# Mutational analysis of a minibinder against CheW

The target was CheW from Halobacteroidaceae, an adaptor protein that couples chemoreceptors to the kinase CheA in bacterial chemotaxis.

Target sequence: MNQLQSKGIVTDLELVIFRLNQKEYGVKVLETQEIIEMQEITRVPNVPKFIRGIINLRGQIIPTIDLKKRFNLKESKKPIEERIIIVEAEGNKVGIVVDEVIEILDLSNKQISPSVKINREINEKYLKKVFKFKDRSLILLNLTPILSPDKIKEVGLNNVQKD

Starting design, an 88-residue helical minibinder: MRRRVYRLLLRVVERLGHEEFKRIARRISRRFGIDEEFVFRQILRLQLEYLNLVSDPSLSPAERLDYVAEAIERVVRRLERRAREARR

Here is the predicted structure of the unmutated complex.
Amino acid sequence: MNQLQSKGIVTDLELVIFRLNQKEYGVKVLETQEIIEMQEITRVPNVPKFIRGIINLRGQIIPTIDLKKRFNLKESKKPIEERIIIVEAEGNKVGIVVDEVIEILDLSNKQISPSVKINREINEKYLKKVFKFKDRSLILLNLTPILSPDKIKEVGLNNVQKD
Amino acid sequence: MRRRVYRLLLRVVERLGHEEFKRIARRISRRFGIDEEFVFRQILRLQLEYLNLVSDPSLSPAERLDYVAEAIERVVRRLERRAREARR
């Protein structure tokens, strides 16, 4: 039995919506620390290609991920206004580079329609939910496997733990 | 509420980072009885709006200043509405 909310709008899912190529993706606001402009990313040798490098954010060294390469997606739409979203899941703080940040969206279960169709381009372990909102298809990401584990932490440890 | 919240939200555009955003959200939450997660979402919205305004080459400096002020005012109004709802 749900405790009814005290107001007319109930939010069950709060997302930062961003674009990769032609598709819209989301991460939870609870997993988001900040959204920053693109800045110079320092390359790190001998890492998987999906690791774009590291940034220095106010003295903190943060590894950055190229999500299109993480997902084995080819560039099919030019970025408009690239941003870095700083996310954290289970203690792993990482920057994700996206083609554009669209909005922060508060959703109720009434506003979304679950989709059972699987995105064949992206490994299912990286997806938490695919759903429709109005005329938009949105892909909610599962950050834990995306930000996990060995190789991303290894980059952070090799470059951060030396201080 | 309006002047104090406005001054706090100006700090968002100073790019002070996540820890300061959490402190701002907590302060507004405690002072006005608004849930902290809602306030943090508004801070992220303001951050995104600010980034888009400063990266838009078609805007003059005066237009940017006006639009930043309008963005902060929209957040203040959302917080005021939420505060009224929370008091009931």

The site on CheW lay mainly along strands, which presented the hydrophobic Ile35, Ile36, Val101 and Ile104 among the polar Glu14, Gln33, Glu34, Arg83, Glu103 and Asp106. It extended to Val29 and Leu30 in a helix and to Thr32, Glu37 and Arg58 in loops. The starting binder met it chiefly through helix 3.

All structures and binding outcomes below were computed, and none was measured. Each mutant was made from, and compared with, the current lead, meaning the best design up to that point. All mutations were in the binder.

## Arg15→Glu/Leu51→Phe

Arg15→Glu/Leu51→Phe was predicted to be severely harmful, and no reliable binding arrangement emerged. Arg15 had formed a salt bridge with the target's Glu37, while Leu51 had rested on the target's Ile35 and Ile36. Charge repulsion or crowding by the larger ring could have been responsible.

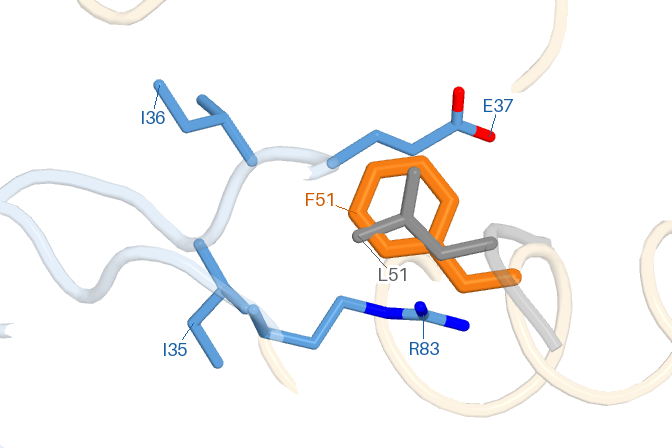
Leu51→Phe, with the old side chain gray, the new one orange, and target residues Ile35, Ile36, Glu37 and Arg83 blue. Dashes in these pictures mark polar contacts in a single prediction; a bond that most other predictions lack is treated as absent in the text.

## Phe40→Gly/Arg41→His

Phe40→Gly/Arg41→His lowered predicted affinity. Glycine gave up the contact of Phe40 with the target's Val29. His41 still touched Val29 and hydrogen-bonded to the target's Glu14, but no longer reached Asp106. Reduced surface coverage, or a helix loosened by glycine, may have explained the decline.

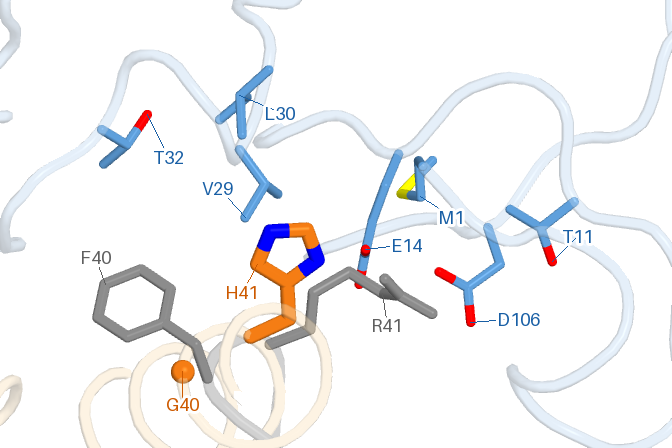
Phe40→Gly/Arg41→His near target residues Glu14, Val29 and Asp106.

## Glu37→Met/Asn52→Thr

Glu37→Met/Asn52→Thr was predicted to be harmless but brought no clear gain, and the lead was unchanged. Met37 lay against the target's Leu30, as glutamate had. Thr52 only grazed the target's Arg83, suggesting that the hydrogen bond Asn52 had made to it was dispensable.

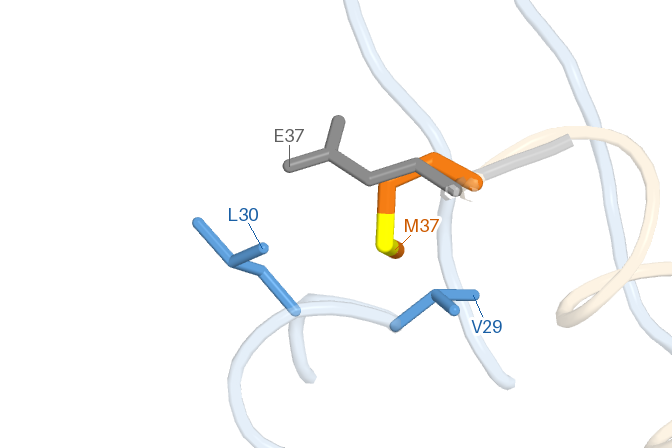
Glu37→Met beside target residues Val29 and Leu30.

## Leu16→Met/His18→Thr

Leu16→Met/His18→Thr was expected to hurt badly. His18, in helix 2, had lain against the target's Gln33 and hydrogen-bonded with both Gln33 and Glu34. In a shifted pose, Thr18 merely brushed the target's Arg58, and the binder's Arg15 and Ser55 lost polar contacts. Leu16 had scarcely touched CheW, making the histidine the likelier loss.

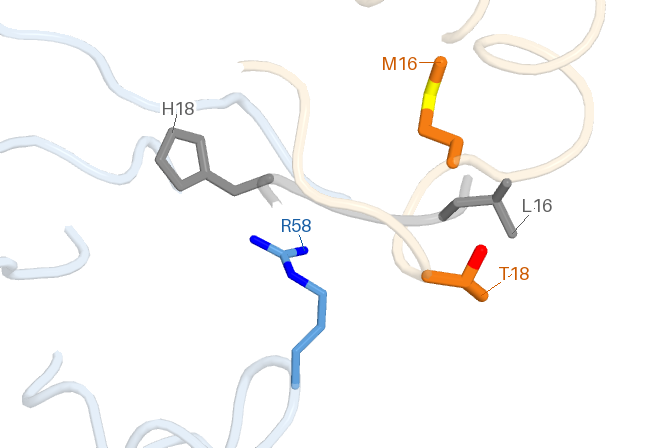
Leu16→Met/His18→Thr near the target's Arg58, with the old binder superimposed on the new pose.

## Arg41→Asp/Glu85→Lys

Predicted affinity was lower for Arg41→Asp/Glu85→Lys. Asp41 lost arginine's contacts with the target's Val29 and Asp106 and placed a negative charge near its Glu14. The binder's Arg45 also lost its salt bridge to Asp106. Position 85 made no lasting contact, so a short acid beside an acidic patch was the probable cause.

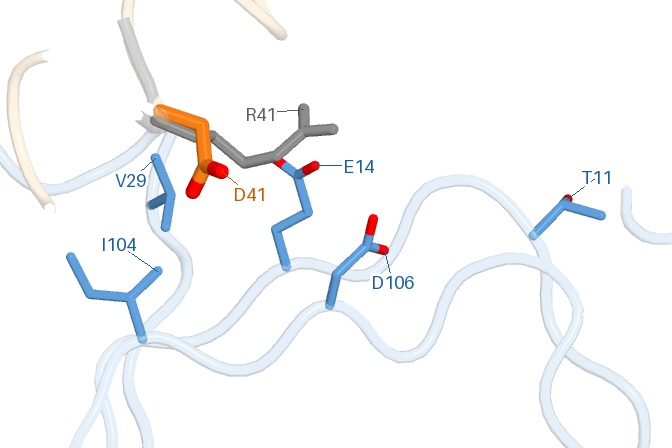
Arg41→Asp among target residues Glu14, Val29, Ile104 and Asp106.

## His18→Tyr/Gln47→Gly

His18→Tyr/Gln47→Gly was predicted to be very harmful. Tyr18 lay against the target's Gln33 and Glu34 and kept the backbone hydrogen bond to Glu34, though not the bond to Gln33. Gly47 lost everything glutamine had provided: packing against the target's Glu34 and Ile35, and a hydrogen bond to the Ile35 backbone. This mutant alone could not separate the two effects.

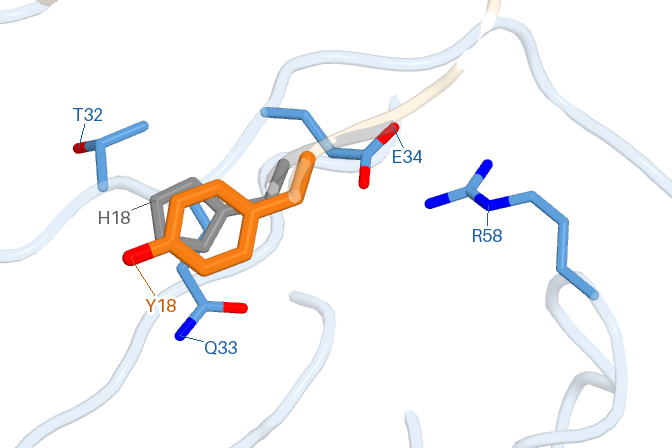
His18→Tyr beside target residues Thr32, Gln33, Glu34 and Arg58.

## Arg45→Gln

On its own, Arg45→Gln was expected to hurt binding. Gln45 still touched the target's Ile104, but lost both the hydrogen bond to its backbone and the salt bridge with Asp106. Arginine's longer reach and hydrogen-bonding tip apparently suited this stretch of strand better.

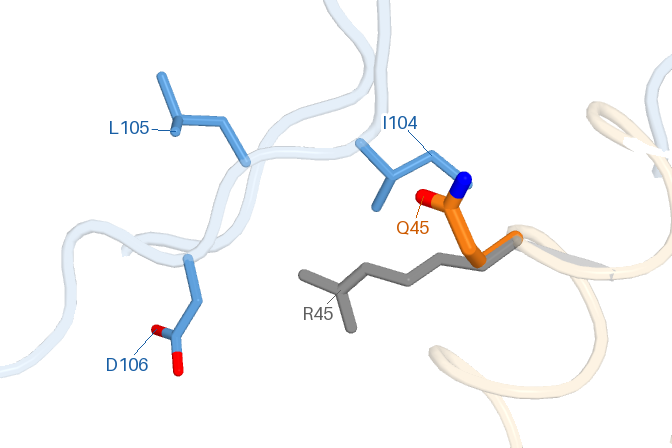
Arg45→Gln next to target residues Ile104, Leu105 and Asp106.

## Glu37→Lys/Glu85→Pro

Predicted affinity was essentially unchanged by Glu37→Lys/Glu85→Pro, which was not carried forward. Lys37 retained the contact with the target's Leu30, and Pro85 stayed off the interface. With glutamate, methionine and lysine all tolerated, the binder's position 37 seemed to use the carbon stem of its side chain more than its charge.

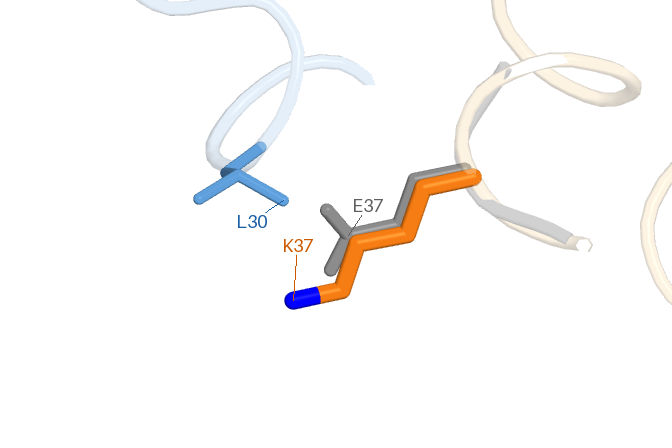
Glu37→Lys against the target's Leu30.

## Leu16→Tyr/Leu51→Val

Leu16→Tyr/Leu51→Val was expected to help and became the current lead. Tyr16, like leucine, only skimmed the target's Arg58. Val51 nestled against the target's Ile36, Glu37 and Arg83, and the binder's Leu48 took over the contact with Ile35. The smaller valine may have allowed closer seating, although it was not tested alone. The gain came despite loss of the binder's Arg15 salt bridge.

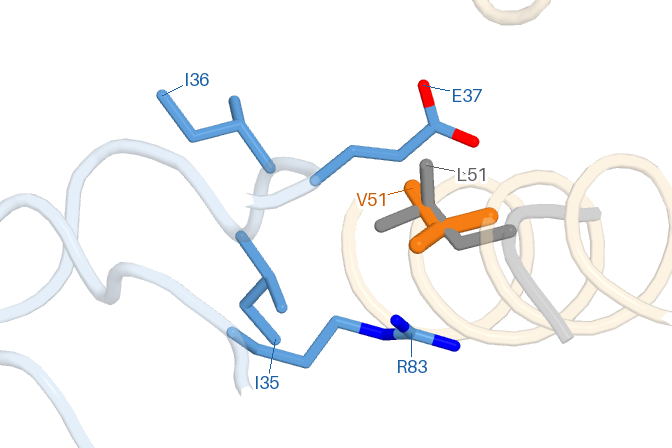
Leu51→Val among target residues Ile35, Ile36, Glu37 and Arg83.

## Tyr16→Phe/Leu44→Ala

Predicted affinity fell sharply with Tyr16→Phe/Leu44→Ala, and the complex could not be modelled with confidence. Leu44 had touched the target's Thr32 near the middle of the interface, where alanine plausibly left a gap. Removing a hydroxyl from the peripheral position 16 seemed a less likely cause.

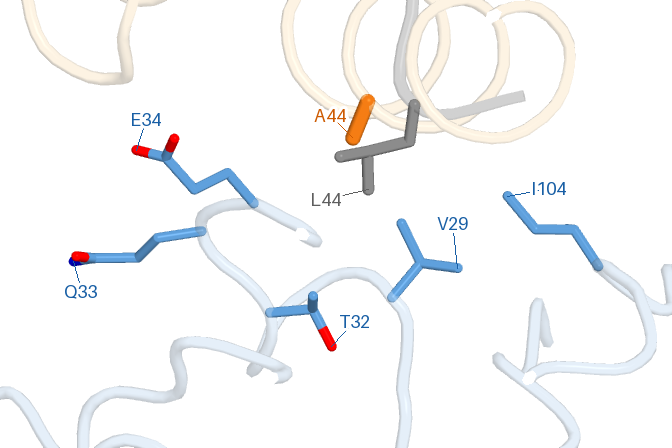
Leu44→Ala near target residues Val29, Thr32 and Ile104.

## His18→Lys/Phe40→Tyr

His18→Lys/Phe40→Tyr was predicted to be strongly harmful and yielded no dependable pose. His18 had covered the target's Gln33 and Glu34, whereas Phe40 had only lightly touched Val29, Thr32 and Gln33. A flexible lysine may have been a poor substitute for the flat ring, though the added hydroxyl at position 40 could also have interfered.

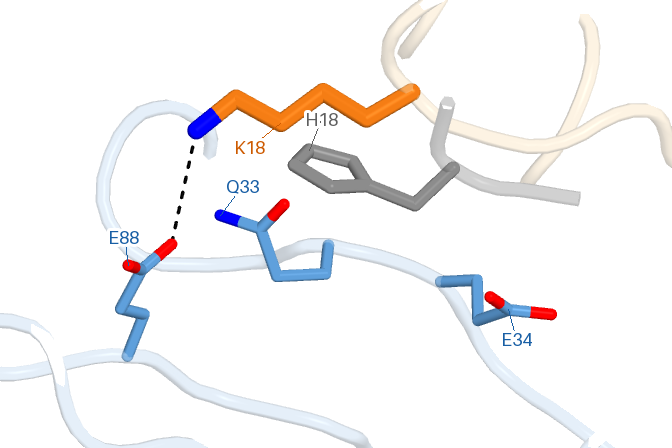
His18→Lys near target residues Gln33, Glu34 and Glu88.

## Tyr16→Glu/His18→Asn

Tyr16→Glu/His18→Asn gave much lower predicted affinity. As with threonine, Asn18 left the target's Gln33 and Glu34 and barely reached Arg58, while Glu16 made no steady contact. The binder's Gln47 and Leu48 stopped packing against the target's Ile35. New contacts elsewhere did not compensate, suggesting that a small polar group could not replace the ring.

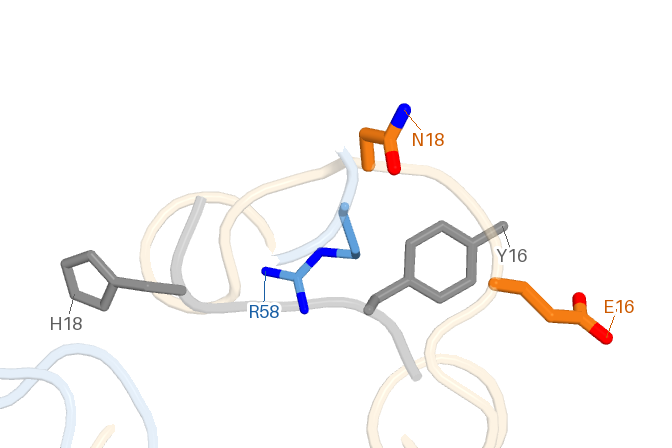
Tyr16→Glu/His18→Asn near the target's Arg58, with the old binder overlaid on the new pose.

## His18→Tyr

Made alone, His18→Tyr was predicted to be helpful, and this mutant became the current lead. Tyr18 kept the packing against the target's Gln33 and Glu34 and the backbone hydrogen bond to Glu34, losing only the bond to Gln33. Its broader ring presumably covered this surface better. The result also implicated Gln47→Gly in the earlier decline of His18→Tyr/Gln47→Gly, although that mutant had a different parent.

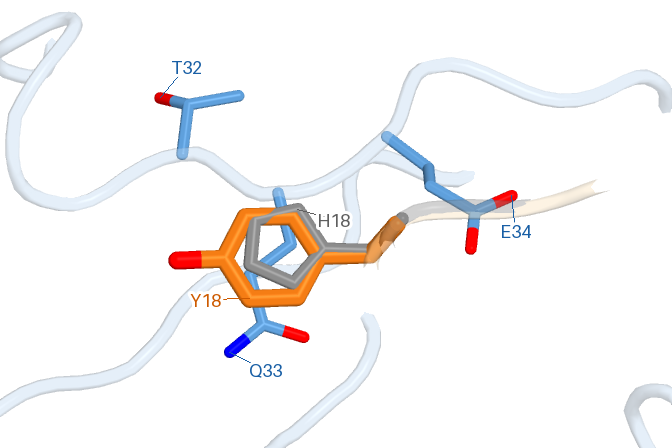
His18→Tyr against target residues Thr32, Gln33 and Glu34.

## Lys22→Leu/Arg41→Met

Predicted affinity was higher with Lys22→Leu/Arg41→Met, and both mutations were carried forward. Met41 kept arginine's packing against the target's Glu14, Val29 and Asp106 and added Ile104. Both binder positions 41 and 45 lost their salt bridges to Asp106, so nonpolar coverage appeared to matter more here than charge pairing.

Position 22 had no steady contact before or after, but an indirect contribution remained possible, as the neighboring Phe21 now touched the target's Glu34.

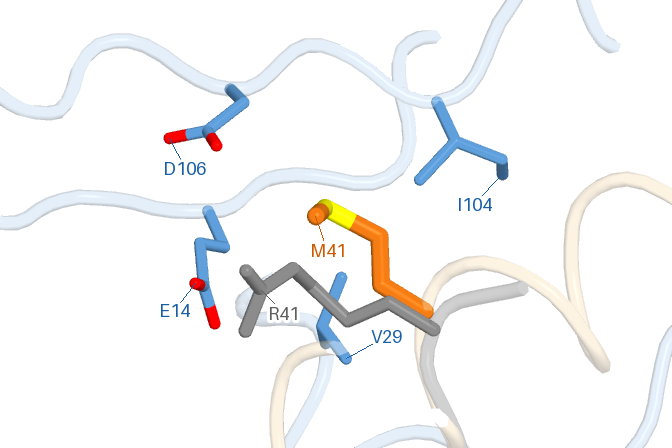
Arg41→Met among target residues Glu14, Val29, Ile104 and Asp106.

## Tyr18→Glu/Gln47→Glu

Tyr18→Glu/Gln47→Glu was expected to hurt severely, and no credible complex was obtained. It removed the ring from the target's Gln33 and Glu34, along with the amide that had hydrogen-bonded to the Ile35 backbone. Both new carboxylates would also have sat near the target's Glu34, probably adding repulsion.

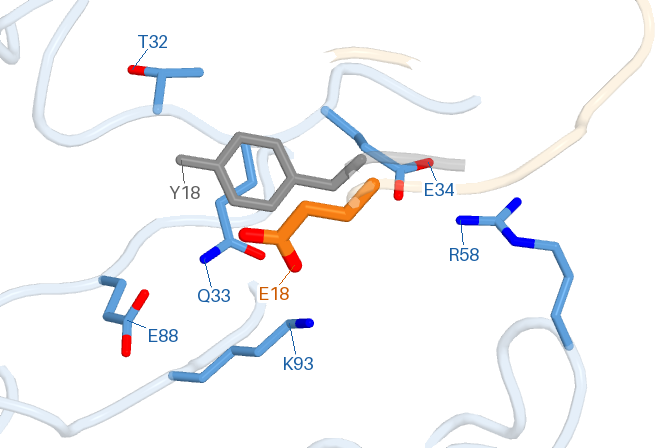
Tyr18→Glu near target residues Gln33, Glu34 and Glu88, with the mutant placed in the earlier design's pose.

## Tyr18→Arg

The single mutation Tyr18→Arg lowered predicted affinity greatly. Arg18 still touched the target's Gln33 but lost both the packing and the backbone hydrogen bond with Glu34, despite their opposite charges. The binder's Phe21 also left Glu34, and Leu44 left the target's Ile35. Ring shape therefore seemed more important at position 18 than a complementary charge.

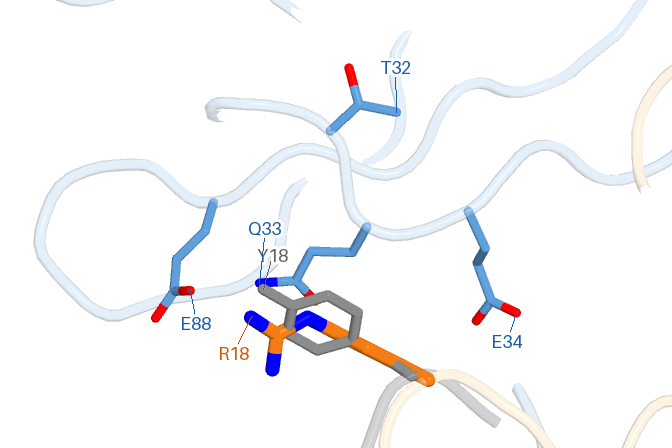
Tyr18→Arg near target residues Gln33, Glu34 and Glu88.

## Glu37→Gly/Leu48→Phe

For Glu37→Gly/Leu48→Phe, the predicted harm was large and the binding mode uncertain. Leu48 had fitted among the target's Ile35, Val101 and Glu103, a space perhaps too tight for phenylalanine. Gly37 removed an unfavorable charge near the target's Glu14, but also the side chain that had touched Leu30, and may have weakened helix 3.

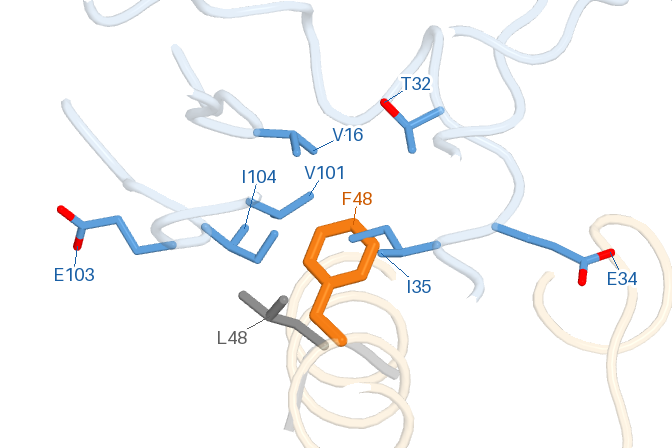
Leu48→Phe near target residues Ile35, Val101 and Glu103, with the mutant placed in the earlier design's pose.

## Arg15→Lys/Val51→Ser

Arg15→Lys/Val51→Ser was predicted to be highly harmful. Ser51 hydrogen-bonded to the target's Arg83 but gave up valine's packing against Ile36, Glu37 and Arg83, and the binder's Leu44 lost the target's Ile35 and Ile104. Lys15 lacked the salt bridge to the target's Glu37. Because an earlier lead had improved without that bridge, the lost packing was the more plausible cause.

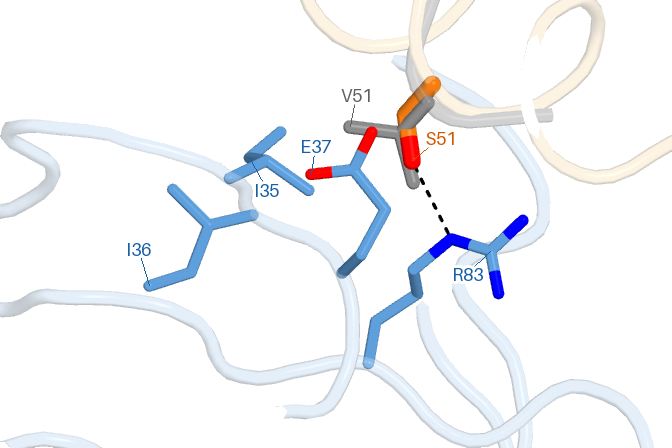
Val51→Ser among target residues Ile35, Ile36, Glu37 and Arg83.

## Final design

The best design carried Leu16→Tyr/His18→Tyr/Lys22→Leu/Arg41→Met/Leu51→Val. Its predicted affinity was far higher than that of the starting design, and its interface was modelled with confidence.

Final sequence: MRRRVYRLLLRVVERYGYEEFLRIARRISRRFGIDEEFVFMQILRLQLEYVNLVSDPSLSPAERLDYVAEAIERVVRRLERRAREARR

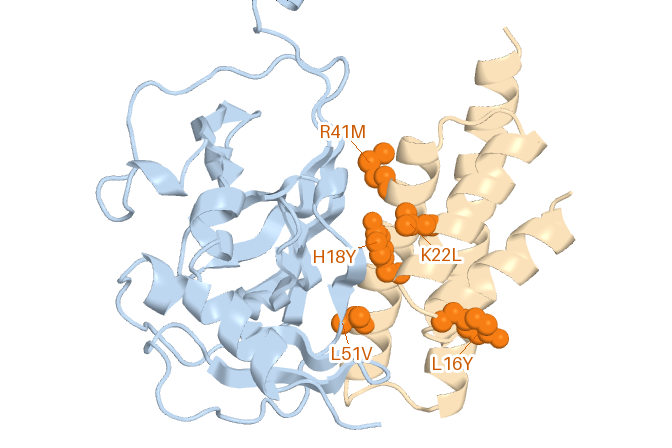
The final complex, with the target pale blue, the binder pale orange and side chains that differ from the start as orange spheres.

## What the predictions favored

The predictions favored a ring at binder position 18, best of all tyrosine, lying across the target's Gln33 and Glu34. Along helix 3, they favored nonpolar side chains of fitting size: Met41 over the target's Val29 and Ile104, Leu44 and Leu48 around its Ile35, and Val51 against its Ile36. Phe40 added coverage of the target's Val29. Apart from the ring at 18, these preferences were inferred from paired mutations.

The polar contacts that seemed most worth keeping ran from the binder's Arg45 and Gln47 to the target backbone at Ile104 and Ile35. Individual salt bridges appeared expendable, and binder positions 37, 52 and 85 tolerated some substitution.

The features to avoid, on these predictions, were small or charged replacements for the ring at 18, acids facing the target's Glu14 or Glu34, and glycine in helix 3. Alanine at 44, serine at 51 and phenylalanine at 48 or 51 also appeared only in mutants with much lower predicted affinity.